A methionine on one of the target's helices lies amid the binding site, with other nonpolar side chains nearby and a loop bearing a tryptophan and a histidine to one side. The target is a DNA-binding NtrC family response regulator from Rhodobacterales, possibly just one domain of it.

Target sequence: MSNIKSILLVEDDPGVRAMIVDFLSPAAYKVTEVDSVSAALEELETDQSFDAVILDFWLGKEHAVSIVDSIRLHLIGTPVIMISGGNGKMDLEMTKAISDVSGAFVFLQKPFRKADLLDVVASAIG

Starting minibinder, 83 residues: QPPRQLVIEKVKKYKKGDDSFFVFLLRYKDKNGKLDPDRYGFHVFRLKKNGSLEVVVDKNDWKNPEKYADDFDKKGLEVIKKL

Folding the sequences together gives this model.
């Protein structure tokens, strides 16, 4: 089976989003990009399936916990790769703890290298 | 305040209505890397459906640290029930 793996990328910063797409390009993934909580929730309600979701915990001023909850309801078993650099109200250790308790497959601290992203995506998809 | 390493001793997620609440029991390491036996943090964050975050509780109880450690689930629910 030569099925192309499909990734949902949820990231509001266009530079970070473009960088992630570029990092993933050698692996030939199909990447669907959304830049907001509402766009992500709409995408998750379609009949489209994903092999993994790359999700920024902070989408502007909004946290992504509702997106994780939606994935766990609608895309059972789909791994979530959470990424974050933190925000001013919550330190990164607490952000990671929230991500882990919410069921993320892995938490990847920004900044990260291309190899780190490729490794965690490959591990998530299995 | 000099940086102290916080240790997340417990964390638990609760749902109430459309909001998620995260209740933390924190310990702190001193400059020598040892856990302070007399200092706990008890923090509750409300992560609202609209994406905003609210700090509901930011409490340290130096006199009775075991009170929150032994009854963590009960104390978390008591706080959330009042909201």
């Amino acid at each position: 089976m030569s099925n192309i793996k499909s990734i949902l990328l949820v990231e509001d910063d266009p530079g970070v989003r473009a960088m992630i797409v570029d990092f993933l390009s050698p692996a030939a993934y199909k990447v669907t990009e959304v830049d907001s909580v509402s766009a992500a929730l709409e995408e998750l309600e379609t009949d489209q399936s994903f092999d993994a979701v790359i999700l920024d915990f902070w989408l502007g001023k909004e946290h992504a916990v509702s997106i994780v909850d939606s994935i766990r309801l609608h895309l059972i078993g789909t791994p979530v790769i959470m990424i974050s650099g933190g925000n001013g109200k919550m330190d990164l250790e607490m952000t990671k703890a929230i991500s882990d308790v919410s069921g993320a497959f892995v938490f990847l601290q920004k900044p990260f290298r291309k190899a780190d992203l490729l490794d965690v995506v490959a591990s998530a998809i299995g | 305040q000099p940086p102290r390493q916080l240790v997340i001793e417990k964390v638990k997620k609760y749902k109430k209505g459309d909001d998620s609440f995260f209740v933390f029991l924190l310990r702190y390491k001193d400059k020598n890397g040892k856990l302070d036996p007399d200092r706990y943090g008890f923090h509750v964050f409300r992560l609202k459906k609209n994406g905003s975050l609210e700090v509901v509780v930011d409490k340290n109880d130096w006199k009775n640290p075991e009170k929150y450690a032994d009854d963590f689930d009960k104390k978390g629910l008591e706080v959330i029930k009042k909201l």

All structures and binding effects described here are computed, not measured.

That methionine is M94, and the binder meets it with a four-stranded sheet. Binder residues F24, L26 and F45 surround M94, while F22 rests on the target's V65, I98 and V101. The binder's L47 lies against target H63 and V65, and its L53 against target W58 and M90. The backbones of binder K48 and G51 hydrogen-bond to H63, and binder K13 and K15 form salt bridges with target D69.

Mutations always refer to the binder. Each variant is built on and compared with the reference, the best design so far, which is initially the starting design.

What does L47Q+K48P do to the interface?

Result: The modelled interaction gets weaker, and the variant cannot be placed reliably on the target. Glutamine puts a polar amide where leucine lay against target H63 and V65. Proline restricts the backbone and removes its NH group at a position that hydrogen-bonded to H63. Either could be responsible.

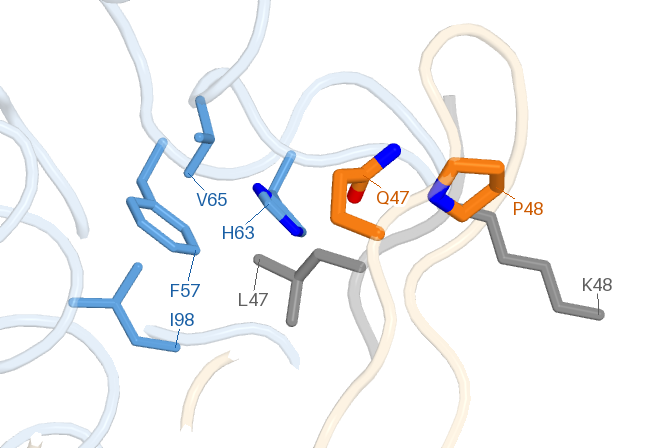
L47Q+K48P beside target F57, H63, V65 and I98, with old side chains in gray, new ones in orange and target residues in blue. Each close-up shows one of several predicted models, with close polar atoms joined by dashes; a bond that most other predictions lack is treated as absent in the text.

How does H43Y+G51R fare?

Result: The pair is predicted to impair binding. Binder H43 only grazes target M94 in the reference, whereas G51 pairs its backbone with that of target H63. Glycine can adopt conformations that are costly for arginine, so that pairing may suffer, though there is no dependable structure to confirm it.

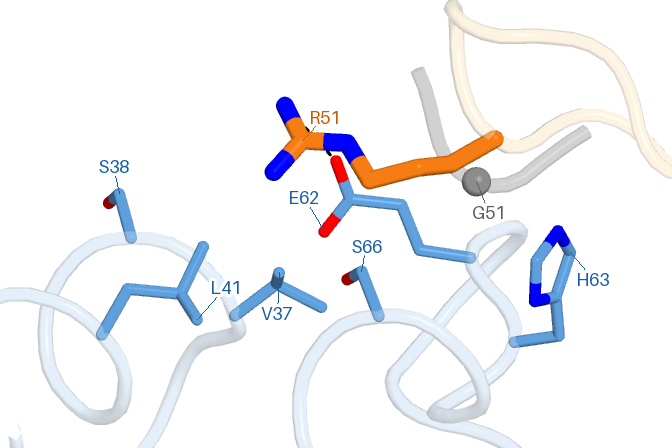
G51R with target V37, S38, L41, E62, H63 and S66.

What follows from K13Y+F24K+L47W+G51A?

Result: The modelled interaction gets much weaker, and the new contacts are uncertain. K13Y removes a charge that paired with target D69, while F24K brings a charge to the nonpolar surface of target M94, A97 and I98. The other two mutations add bulk near target H63. Several penalties may be adding up.

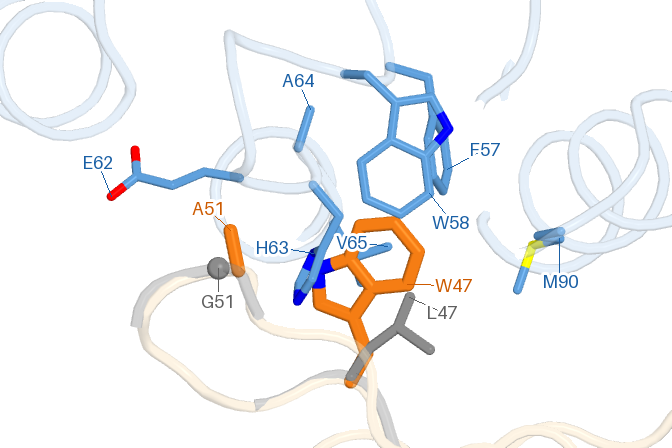
L47W+G51A laid onto the reference pose, with target F57, W58, E62, H63, A64, V65 and M90.

Does L6F+K34N+L47K+P65A help or hurt?

Result: Predicted binding falls sharply, with no trustworthy arrangement of the two chains. Binder K34 and P65 have no lasting contact with the target, so any effect from them is probably indirect. L6F enlarges the side chain beside target D91, and L47K puts a charge against target H63 and V65, where shedding its water could be costly.

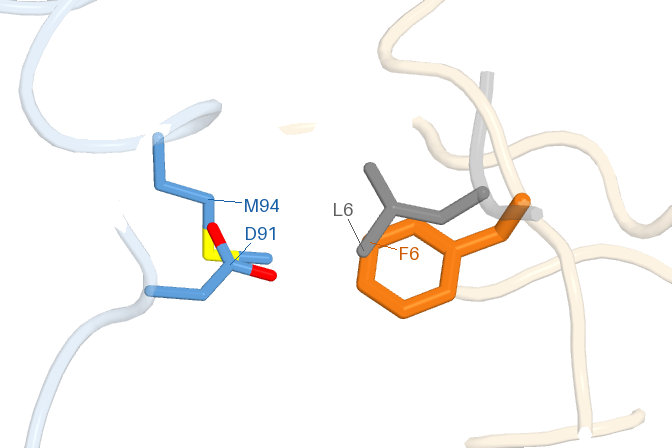
L6F laid onto the reference pose, beside target D91 and M94.

What happens with F22Y+L53I?

Result: These mutations are predicted to impair binding, and the binder's placement becomes unclear. Tyrosine adds a hydroxyl to a ring that sat among target V65, I98 and V101, whose side chains offer it no hydrogen bond. Isoleucine moves the branch point of the residue against target W58 and M90. At least one of these spots seems sensitive even to a closely related side chain.

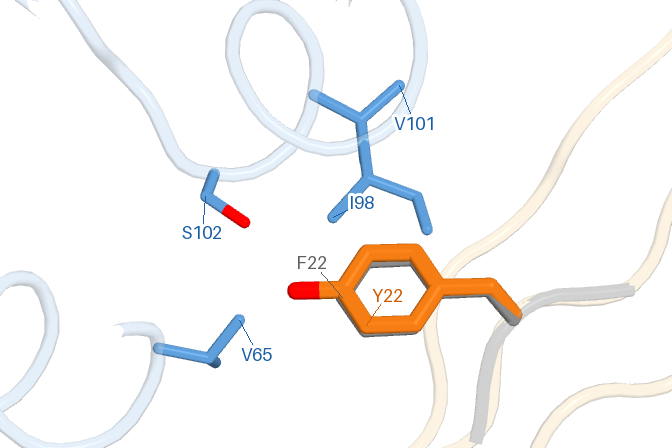
F22Y laid onto the reference pose, among target V65, I98, V101 and S102.

What is the effect of I8V alone?

Result: The modelled interaction gets stronger. Isoleucine rested on target E93, whereas valine, one carbon smaller, touches E93, M94 and A97. Target A97 also gains a contact with binder V11 and loses one with binder F24. A reasonable inference is that the shorter side chain lets the first strand settle more snugly against the target helix. I8V joins the reference.

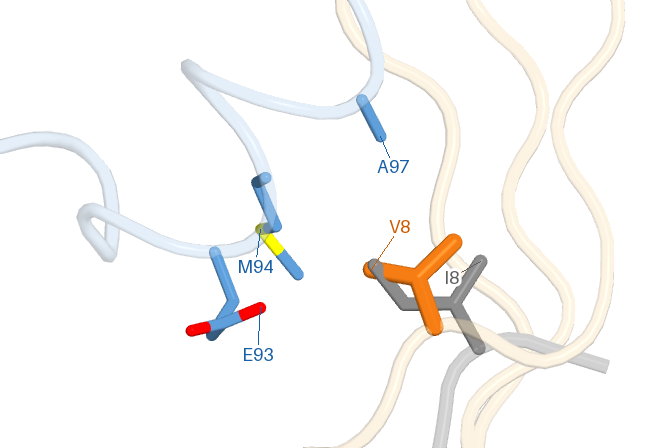
I8V beside target E93, M94 and A97.

How does L6R+V11M+K15R+L26Y compare with this reference?

Result: It is predicted to impair binding severely, and no reliable complex emerges. K15R keeps the positive charge near target D69, but the other mutations all enlarge nonpolar residues: L6 on target D91 and M94, V11 on target A97 and V101, and L26 on M94. Together they may crowd the sheet away from the helix.

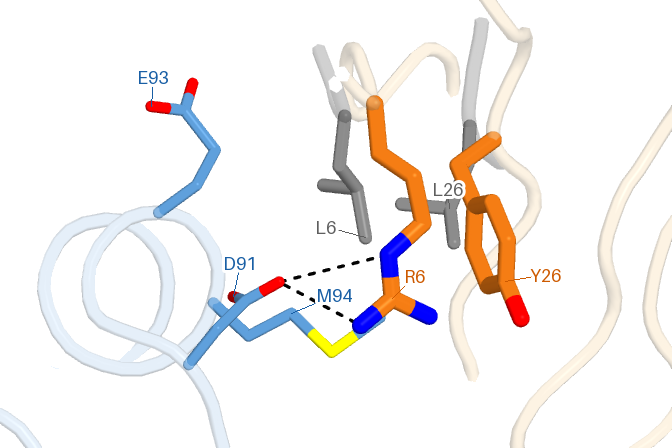
L6R+L26Y with target D91, E93 and M94.

Where does F45Y+L47V+N50D+S52A lead?

Result: The modelled interaction gets far weaker. Yet binder Y45 still lies on target M90 and M94, and binder V47 on target H63 and V65. The binder's D50 brushes target V37 and E62, its A52 loses a faint contact with H63, and its K13 gains one with target V101. The clearest loss is the backbone hydrogen bond from binder K48 to H63. That may contribute, but the contacts do not fully explain so large a drop.

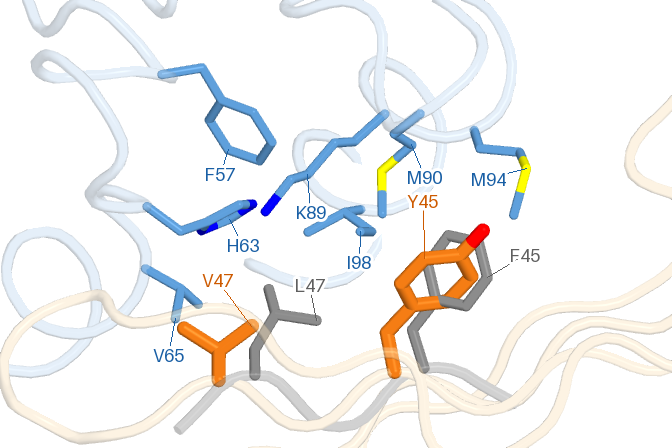
F45Y+L47V with target F57, H63, V65, K89, M90, M94 and I98.

What comes of F22W+L26N+L47S+L53F?

Result: Binding is predicted to be much poorer, and the binder has no well-defined position. The side chains at 22 and 53 grow, while the leucines at 26 and 47 become polar. The sheet may then be too bulky against target V101 and W58 while leaving target H63 and V65 poorly covered.

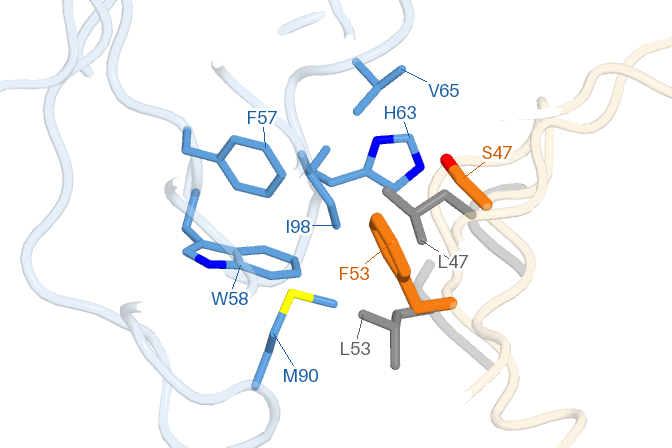
L47S+L53F laid onto the reference pose, with target F57, W58, H63, V65, M90 and I98.

How does the design respond to L6F+F22L+L26K+L47S?

Result: The modelled interaction weakens greatly. Without a dependable structure, only the old contacts offer clues. A ring and a charge arrive near target M94, the aromatic group over target V65, I98 and V101 disappears, and serine replaces the leucine beside target H63. Their shares of the loss cannot be separated.

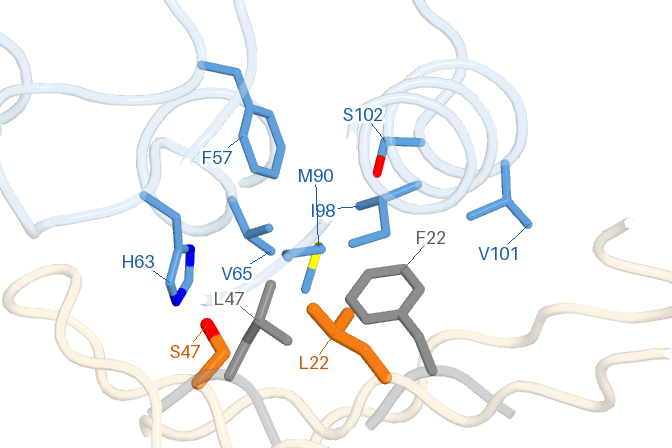
F22L+L47S with target F57, H63, V65, M90, I98, V101 and S102.

What about K15E+F24H+L47E+L53H?

Result: This set is predicted to impair binding heavily, leaving the geometry uncertain. K15E puts a like charge near target D69. The other mutations make the binder polar or charged where it covered target M94, I98, V65, W58 and M90, which plausibly gives up much of the benefit of burying nonpolar surface.

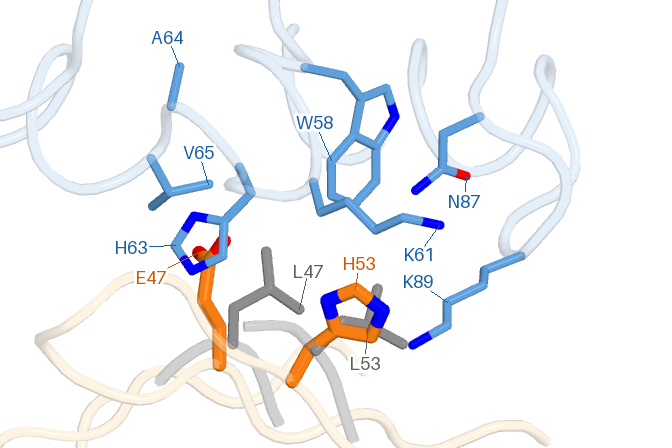
L47E+L53H laid onto the reference pose, with target W58, K61, H63, A64, V65, N87 and K89.

What does F22L do by itself?

Result: The modelled interaction gets much weaker. Phenylalanine spans target V65, I98 and V101, but leucine reaches only I98. Here the loss belongs to a single mutation, and being hydrophobic is evidently not enough. The breadth of the flat ring probably matters. Tyrosine and tryptophan have also appeared in weaker variants, though alongside other mutations.

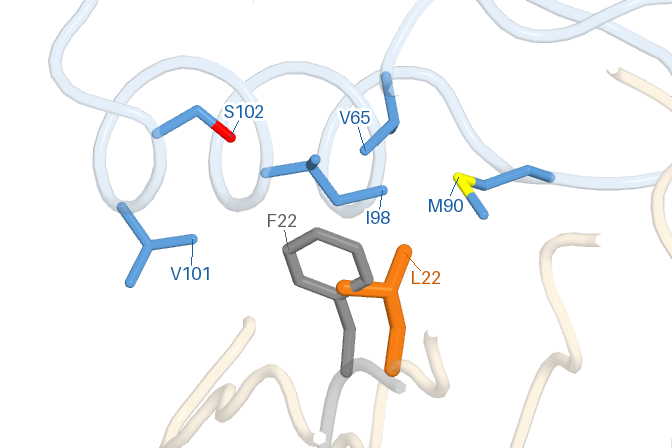
F22L among target V65, M90, I98, V101 and S102.

How does F22Y+L47N turn out?

Result: Predicted binding drops steeply, and the complex cannot be modelled with confidence. Both mutations add polar groups to positions that lay against target V65. The loss is larger than with F22Y+L53I, which hints at a cost from L47N, although the accompanying mutation and the reference both differ.

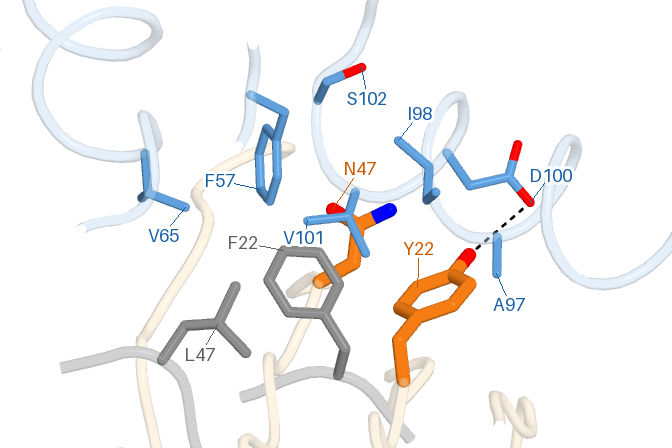
F22Y+L47N with target F57, V65, A97, I98, D100, V101 and S102.

What is the outcome of V11R+F24Q+L26M+K48P?

Result: A large weakening is predicted, with no credible placement of the binder. Arginine and glutamine replace nonpolar residues that together covered target M94, A97, I98 and V101, and proline again alters a backbone that bonded to target H63. L26M is chemically the mildest change, so the other three are likelier causes.

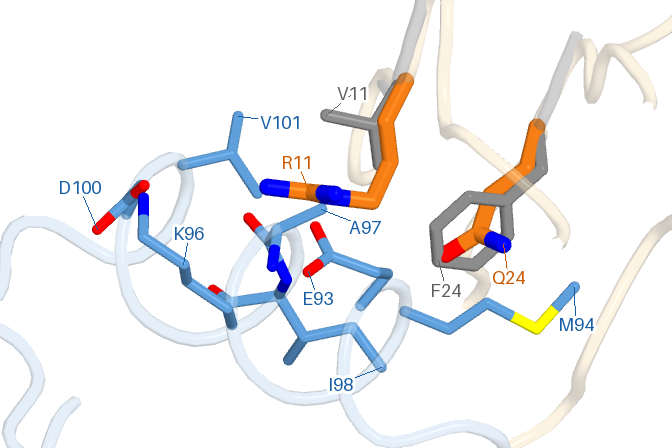
V11R+F24Q laid onto the reference pose, with target E93, M94, K96, A97, I98, D100 and V101.

Does K13R+D38N help or hurt?

Result: The pair is predicted to improve binding. Binder R13 keeps the salt bridge to target D69, while the bridge from binder K15 is lost, as is the contact of binder F22 with target V65. Arginine's guanidinium group may pair better with the carboxylate. Position 38 makes no steady target contact before or after, but removing its negative charge could suit this acidic target, so neither mutation can take sole credit. Both enter the reference.

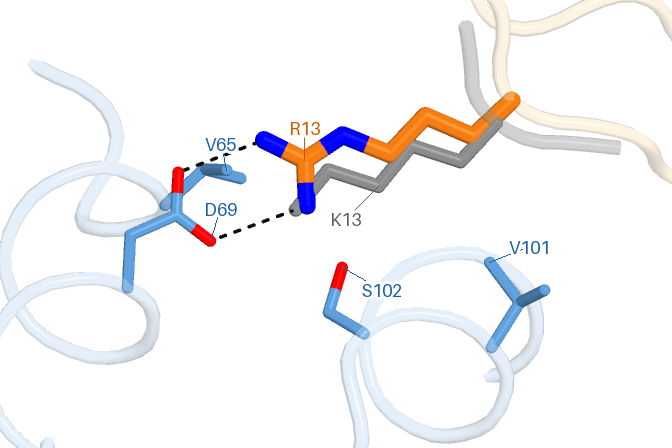
K13R with target V65, D69, V101 and S102.

What does L26V do?

Result: The modelled interaction stays about the same. Valine only skims target M94, which leucine pressed against, and binder F22 regains its contact with target V65. Either these shifts offset each other or position 26 contributes little. The reference keeps L26.

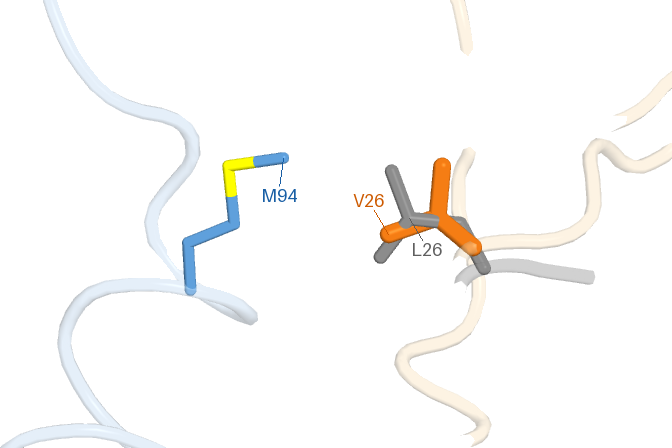
L26V beside target M94.

How does L26A+F45L fare?

Result: Predicted binding is essentially unchanged. Alanine has no lasting contact with the target, and binder L45 holds on to target M90 but lets go of M94. These particular contacts with M94 seem dispensable, perhaps because binder V8 and F24 also cover it. Neither mutation is carried forward.

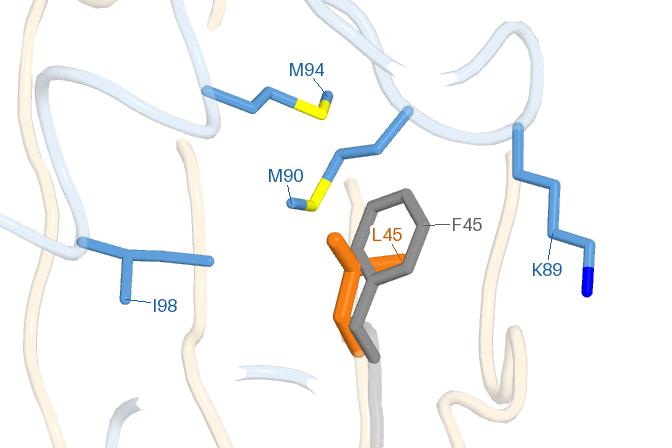
F45L with target K89, M90, M94 and I98.

What happens with K15F+F45Y+N50D+K75L?

Result: The modelled interaction gets stronger, and all four mutations are kept. The contacts do not show why. Binder Y45 lies on target M90 and M94 as phenylalanine did, and binder D50 grazes target E62 as asparagine did. K15F gives up a faint contact with target D69, and neither F15 nor L75 steadily touches the target. F45Y and N50D also appeared in the much weaker F45Y+L47V+N50D+S52A, which casts suspicion on L47V or S52A there, although the backgrounds differ.

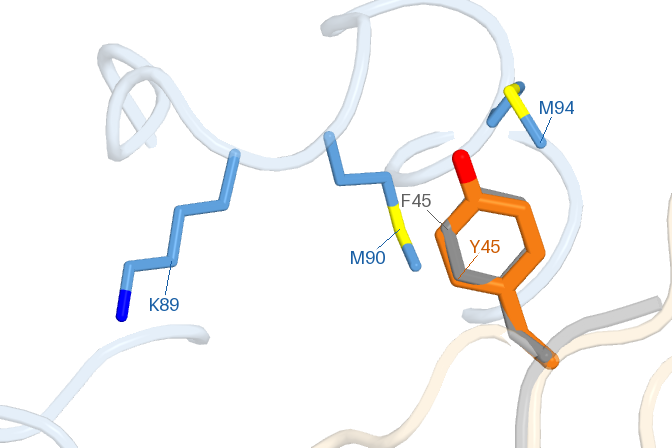
F45Y with target K89, M90 and M94.

This variant is the best design overall. It carries I8V+K13R+K15F+D38N+F45Y+N50D+K75L, has a confidently modelled interface, and is predicted to bind far better than the starting design.

Final sequence: QPPRQLVVEKVKRYFKGDDSFFVFLLRYKDKNGKLDPNRYGFHVYRLKKDGSLEVVVDKNDWKNPEKYADDFDKLGLEVIKKL

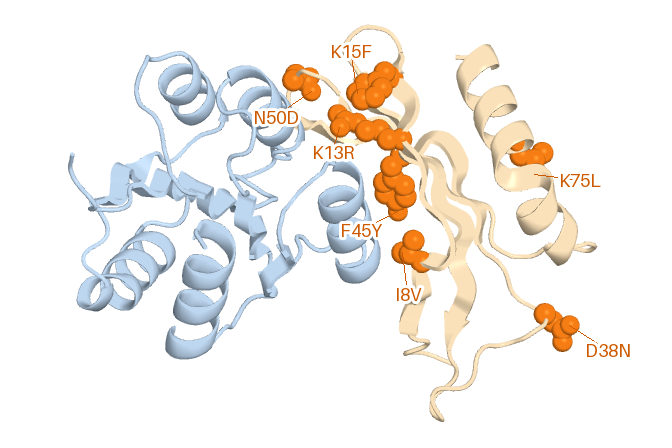
The whole final complex, with the target in pale blue, the binder in pale orange and side chains that differ from the start as orange spheres.

Against this target, the predictions favor a closely fitted nonpolar sheet with polar contacts at its edges. The clearest preference is for phenylalanine at binder position 22, over target I98 and V101, where leucine is a poor substitute. At position 8, valine suits target E93, M94 and A97 better than isoleucine does.

Evidence from combined mutations favors keeping binder L6, V11 and F24 along that same helix, L47 against target H63, V65 and I98, and L53 against target W58 and M90. It also favors arginine at 13 opposite target D69, and an undisturbed backbone at binder K48 and G51 to hydrogen-bond with target H63. There is more freedom at position 26, which accepts smaller nonpolar residues, at 45, which accommodates leucine or tyrosine, and at 15, which need not be charged when R13 is present.

The predictions argue against charged or polar side chains at binder positions 22, 24, 47 and 53, added bulk at 6 and 11, proline at 48, and replacing the glycine at 51, although each of these was tried only in company with other mutations.